Biochemist: What surface does this minibinder cover?

Structural biologist: A mostly helical face of an AcrR family transcriptional regulator from Longispora, with leucines and methionines bordered by charged and polar residues. All the structures and outcomes we discuss are computed predictions, not assay results.

Biochemist: The target sequence is MDTRERIMVEALDLFAERGYGETSLREIAERIGITKAAVYYHFKTKDDILNGLLDTMGQQIDEIIAWGQTQPRTAETRQEVARRYAARIREGAKVMRFLHENQTALRGIDAGARFRERMGRLHDLFVGPDPDLAERLRGLAAIMTMHAGWMLREEHATSDDQMADTILEVALELVNGKP

The starting binder, our first reference, is SPSRFVDMSDPEEVRRFLRELRDFYRDPDKDPSDRAIAKLFFRLLLAIVSGDPDDDDEDAVFRFGFLLPRS

Co-folded model of the target and the binder:
């Protein structure tokens, strides 16, 4: 893990432990055993660290979206897009939990706007051309359902895996419609 | 497109969307499941624009805010 990535990972832990406003770049440097100057070389502010975290997650989401955009507009494609997205969101649960707890910080950074734009592009994969209100809402509800996975606390619990599977099943029912 | 739902900074657009949701879920010709979903979003959006920042409405704002323009 390179230094830039280490800073982002450890900063996220400190934000969760102490609060975003209560965490300084110095404390982050102390946590990982580097100088404040070394942290500052990579990130000038805490918001820049958030931008980095969101952009890293966003690049992974962009790969899923790009793949989905090359595929036929079928239920099978929606299923695979949803499966990949739900897994990615669950892997990023710490980031998602942080965003839930600190929405004001998200609204003030550029990566937040980029993430919202990504959600729109993802939504476009779950709806047809010129969707009516009901179709738009089903797509939105599916995404919100998959985001519920960030509420899982432990990645290793069998009940957590069963819950994740149920969440994906409900999301797919929403986007693929009722028989 | 992220901008096709609602500009939260425009009160007239928010009111228009609330009316659209309400008219949808009150329409007996619409599918019952779709009506239930529209009613859910109506309640969530109404809570967001009139809500107490100390309750479960902040979860709805987070989820809903990913698909709405910044205020």

With F24G, F41W and R70Q, does binding go down?

Structural biologist: Yes, predicted binding falls sharply, and no reliable complex emerges. In the reference, binder Phe24 rests on target Leu133 and Ala134, binder Phe41 on target Leu137, Leu140, Ala141 and Met144, and binder Arg70 against target Arg116. Glycine may leave a gap and tryptophan may crowd its site, but their effects cannot be separated.

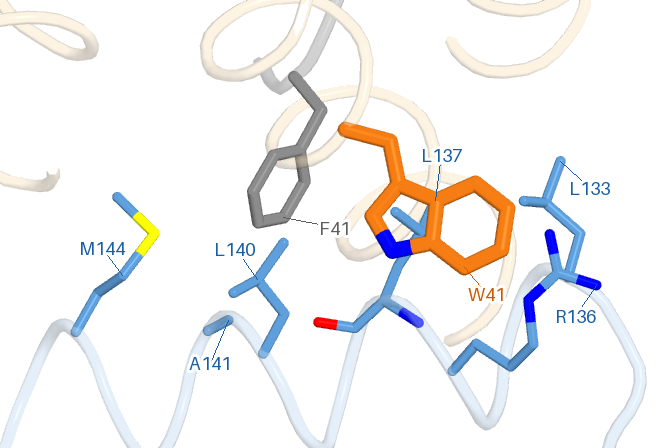
F41W overlaid on the reference pose near target Leu137, Leu140 and Met144, with the old side chain gray, the new orange and target residues blue. Each close-up shows one of several predicted models, with close polar atoms joined by dashes; the description keeps to bonds found in a majority of the models.

Biochemist: Do D31N, I37H and R70K make it a weaker binder?

Structural biologist: Yes, much weaker in the prediction, with no trustworthy placement. Binder Asp31 has no steady contact, and lysine keeps the charge at 70. I suspect polar histidine, replacing the binder isoleucine that touches target Leu137, though nothing isolates it.

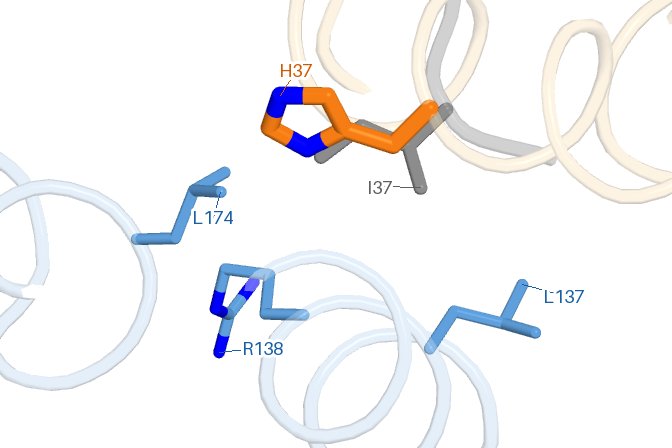
I37H overlaid on the reference pose beside target Leu137, Arg138 and Leu174.

Biochemist: What is the impact of R63L, F66Q and L67I, in the binder's third helix?

Structural biologist: Predicted binding strength increases, and this variant becomes the reference. Binder Leu63 meets target His147, Ala148 and Met151, where arginine met Met144. Binder Ile67 keeps target Met119 and Leu140 and adds Met144, while binder Gln66 only grazes the patch that phenylalanine covered. Better nonpolar packing plausibly outweighs that loss, but the three share the credit.

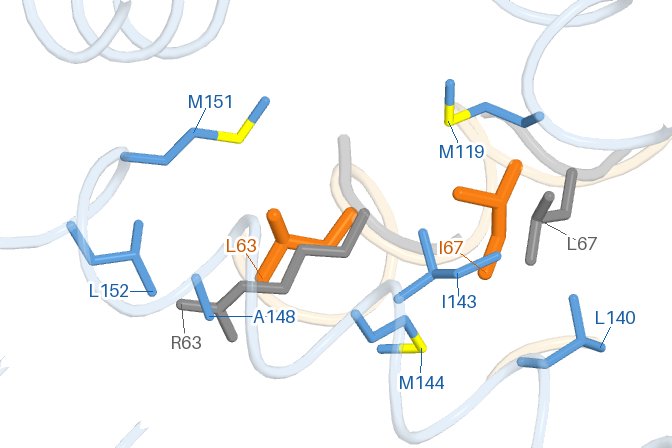
L67I and R63L among target Met119, Leu140, Met144, Ala148 and Met151.

Biochemist: Do E20Y and I67V strengthen or weaken the complex?

Structural biologist: They greatly weaken the modelled complex, leaving its arrangement uncertain. Tyrosine cannot keep the salt bridge from binder Glu20, in the first helix, to target Arg136. Valine offers one carbon less to target Met119, Leu140 and Met144. Either could matter.

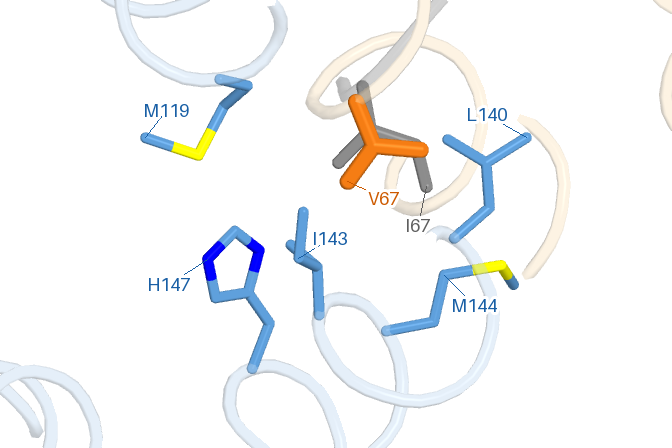
I67V beside target Met119, Leu140 and Met144.

Biochemist: Do L21F, A38S and R70V give stronger binding than the reference?

Structural biologist: No, expected binding weakens greatly, without a dependable pose. Binder Leu21 fits against target Leu133 and Leu137, where a ring may be too bulky, and binder Ala38 just brushes Leu137. Valine removes the like-charge pairing with target Arg116, but any benefit is hidden.

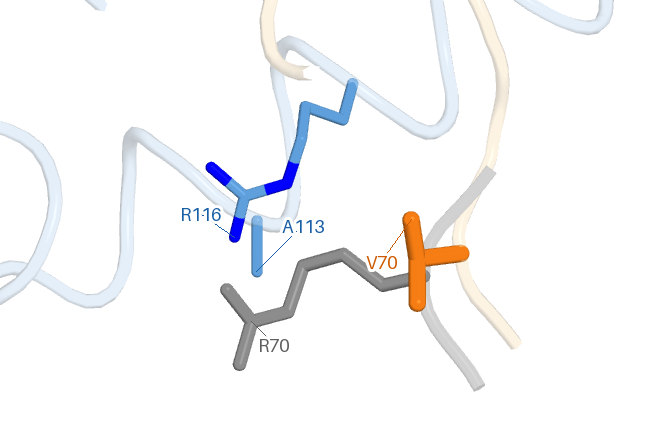
R70V near target Ala113 and Arg116.

Biochemist: After F5V, D34E and F62V, does binding drop?

Structural biologist: Yes, steeply in the model, which finds no convincing complex. Two large binder rings shrink: Phe5 from target His123, Arg136 and Leu140, and Phe62 from a patch including target Leu99, His100 and Met151. Lengthening binder Asp34 might also disturb its salt bridge to target Arg138.

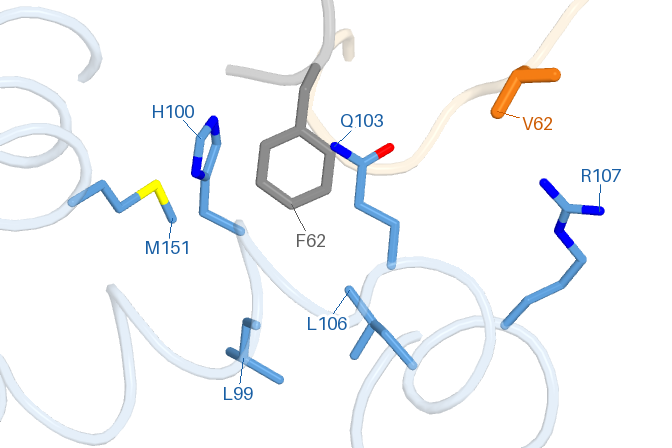
F62V overlaid on the reference pose near target Leu99, His100, Gln103 and Met151.

Biochemist: Is it a weaker binder with F24L alone?

Structural biologist: Not weaker, just about equivalent as predicted, so the reference stays. Leucine touches target Leu133 and Ala134 as phenylalanine does, suggesting that this site needs nonpolar bulk but no ring.

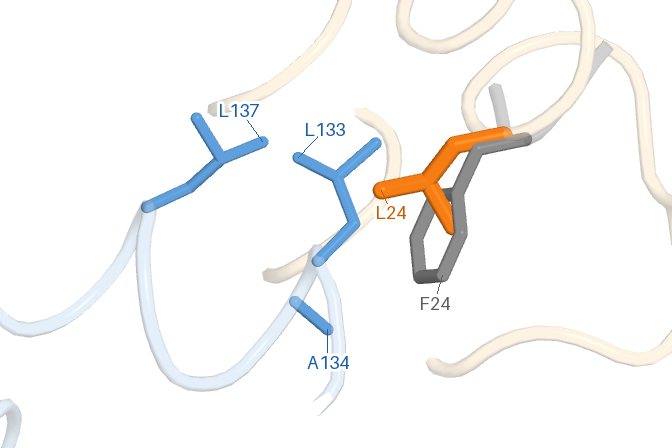
F24L beside target Leu133, Ala134 and Leu137.

Biochemist: What does F41Y, in the second helix, do to binding strength?

Structural biologist: Computed binding strength decreases. Tyrosine keeps all the target partners of phenylalanine and even hydrogen-bonds to the backbone of Ala141, while binder Phe5 loses target Arg136. Burying a hydroxyl in these greasy surroundings may cost more than the bond repays.

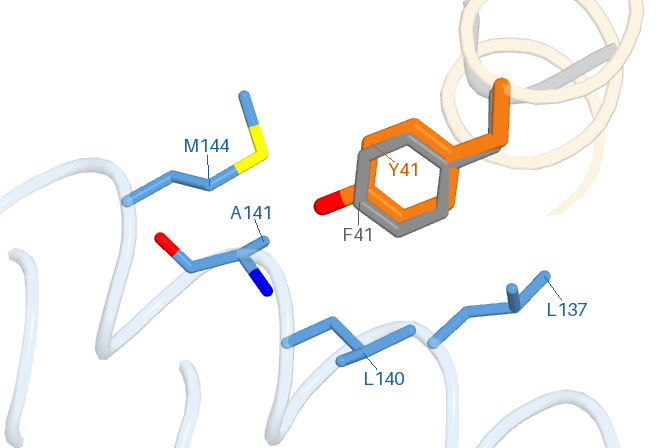
F41Y among target Leu137, Leu140, Ala141 and Met144.

Biochemist: Does F64Q strengthen the complex or weaken it?

Structural biologist: It weakens the predicted complex. Binder Phe64 lies against target Met144, whereas glutamine finds no lasting partner. The binder shifts, and its Asp59 loses a hydrogen bond to target His100. A nonpolar side chain here seems to help seat the third helix.

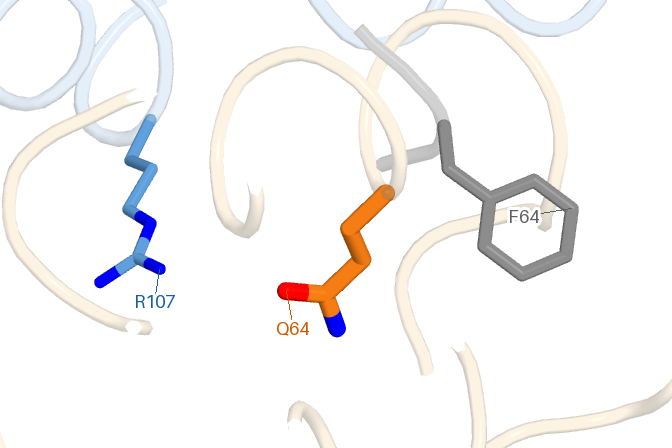
F64Q with the reference binder overlaid on the new pose, near target Arg107.

Biochemist: Does F62W bring stronger binding than the reference?

Structural biologist: Yes, much stronger predicted binding, making this variant the reference. Tryptophan keeps target His100 and Met151 and reaches Met96, giving up Leu99, Gln103 and Leu106. Binder residues 63, 64 and 67 gain target Leu152, Leu140 and Ile143, respectively, so the larger ring may settle the whole helix.

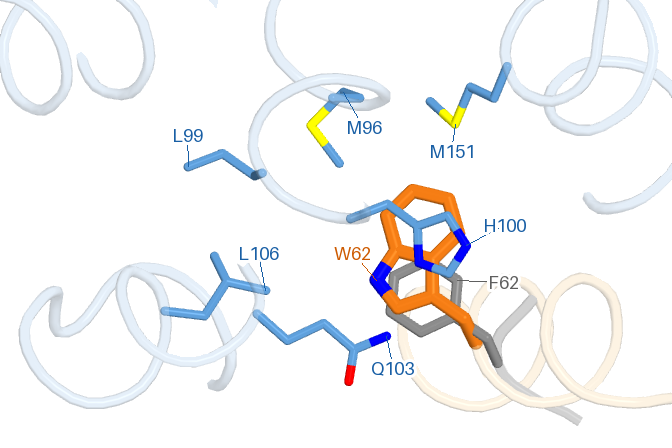
F62W among target Met96, Leu99, His100 and Met151.

Biochemist: With L21G, does binding go down?

Structural biologist: Yes, modelled binding falls a long way, and no pose is credible. Glycine removes the binder side chain covering target Leu137 and may also loosen the first helix.

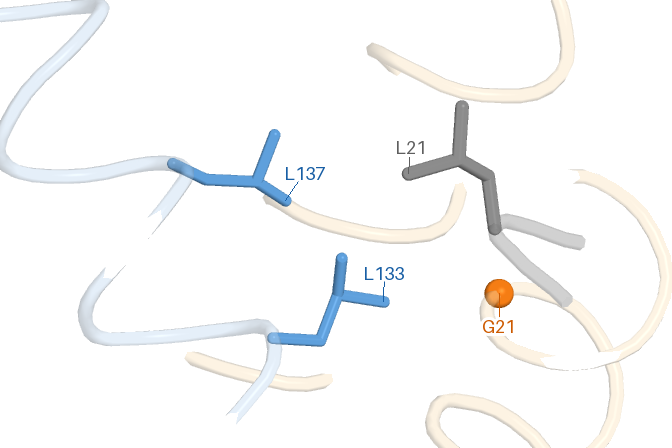
L21G beside target Leu133 and Leu137.

Biochemist: Would F24H and Q66K make a weaker binder?

Structural biologist: Yes, a far weaker one by prediction, with a shifted pose. Binder His24 keeps target Leu133 but loses Ala134. Binder Lys66 presses a positive charge against target Arg116, which glutamine only skims. Both polarity at 24 and repulsion at 66 could contribute.

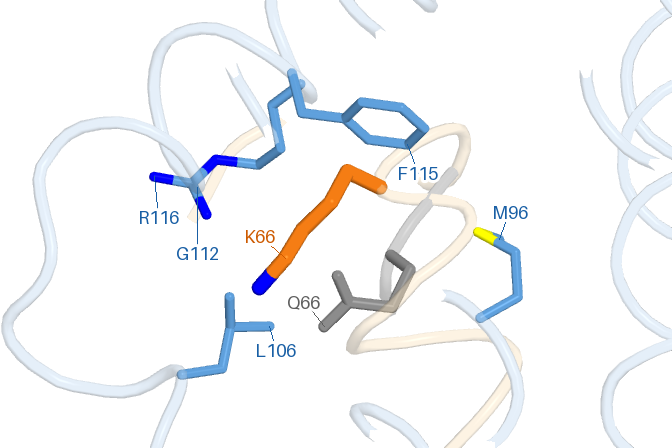
Q66K near target Met96, Phe115 and Arg116.

Biochemist: What is the effect of F5L and F64L?

Structural biologist: Expected binding strength increases, and the reference now carries both. Binder Leu5 keeps target His123 and Leu140 but loses Arg136, while binder Leu64 retains target Leu140 and Met144. Binder Arg4 gains hydrogen bonds to the backbone of target Gly128 and Pro129. The binder's N-terminal loop may sit better, though neither substitution is tested alone.

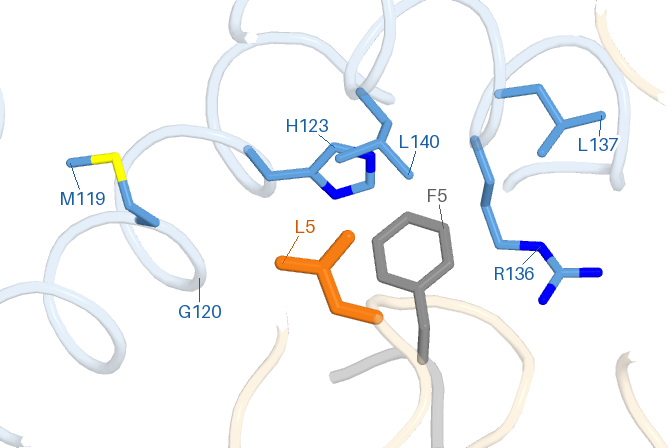
F5L near target His123, Arg136 and Leu140.

Biochemist: Do S33Q and L46K strengthen or weaken the complex?

Structural biologist: Neither, as the prediction hardly moves, and they are not kept. Binder residue 33 grazes target Lys178 before and after, now brushing Leu174 too, and binder residue 46 makes no steady contact either way. Both appear peripheral.

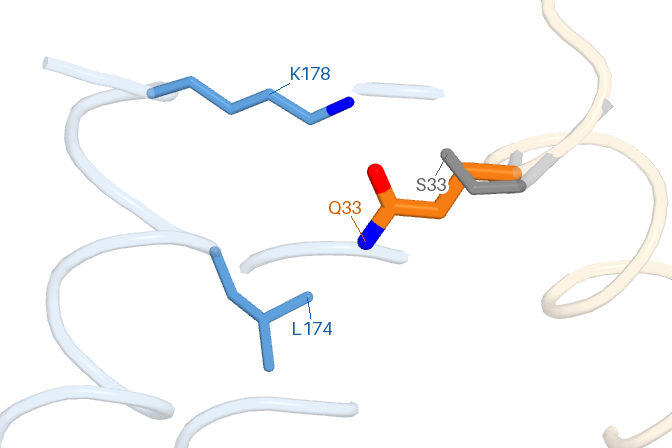
S33Q near target Leu174 and Lys178.

Biochemist: Do D59P and R70S bind more strongly than the reference?

Structural biologist: No, computed binding roughly matches it, so the reference stands. Binder Pro59 trades a hydrogen bond to target His100 for packing against His100, Trp150 and Met151. Nearby binder backbone gains hydrogen bonds, but binder Trp62 and Ile67 lose some packing, perhaps cancelling the gain. Binder residue 70 hardly touches target Arg116 in either form.

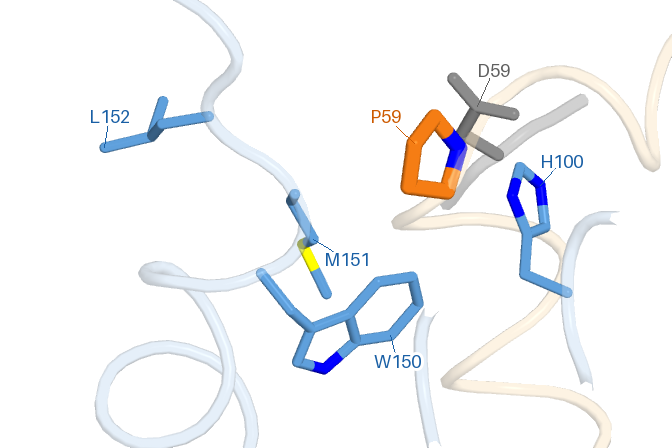
D59P beside target His100, Trp150, Met151 and Leu152.

Biochemist: After R4K and I67E, does binding fall?

Structural biologist: Yes, predicted binding drops heavily. The pose moves, and neither new side chain holds a contact. Binder Arg4 loses its salt bridge to target Asp124 and its bonds to the target backbone, which lysine may be unable to make together. Glutamate is probably unwelcome in the largely nonpolar site that binder Ile67 fills.

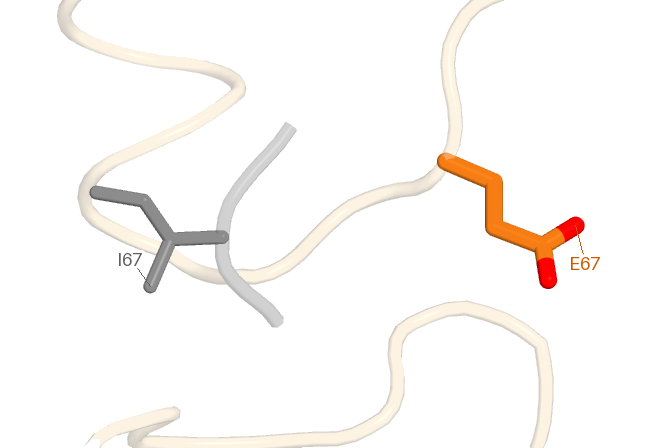
I67E with the reference binder overlaid on the new pose, with no target residue close enough to draw.

Biochemist: Which design comes out best overall?

Structural biologist: The one carrying F5L, F62W, R63L, F64L, F66Q and L67I. It is predicted to bind far better than the start, with a confidently modelled interface.

Its sequence is SPSRLVDMSDPEEVRRFLRELRDFYRDPDKDPSDRAIAKLFFRLLLAIVSGDPDDDDEDAVWLLGQILPRS

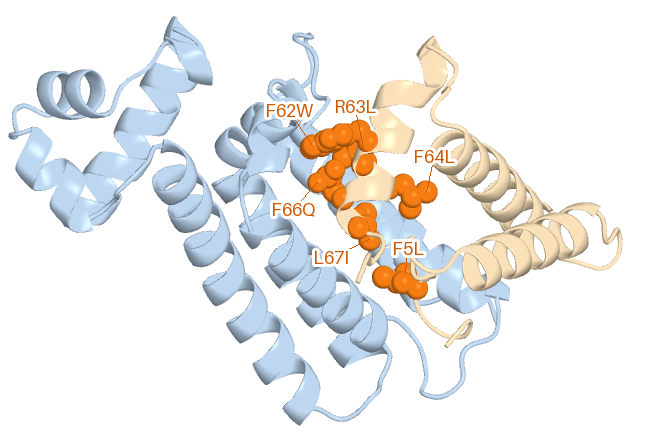
The final complex, with the target pale blue, the binder pale orange and side chains that differ from the start as orange spheres.

Biochemist: So what does this target want from a binder?

Structural biologist: The predictions favor nonpolar coverage of target Leu133, Leu137, Leu140 and Met144, supplied by binder Phe17, Leu21, Phe24, Ile37, Phe41, Leu64 and Ile67. Leucine also serves at binder position 24. Tryptophan at 62, near target His100 and Met151, gives the clearest single gain, while leucines at 5 and 63 belong to favorable combinations. Around the edge, the best model pairs binder Arg4, Glu20 and Asp34 with target Asp124, Arg136 and Arg138, respectively, though no variant tests those bridges singly.

The predictions disfavor glycine at binder position 21, a hydroxyl on the ring at 41 and glutamine at 64. With less certainty, since these come in combinations, they argue against small side chains at 62, polar ones at 24 and 37, negative charge at 67, and lysine at 66 facing target Arg116.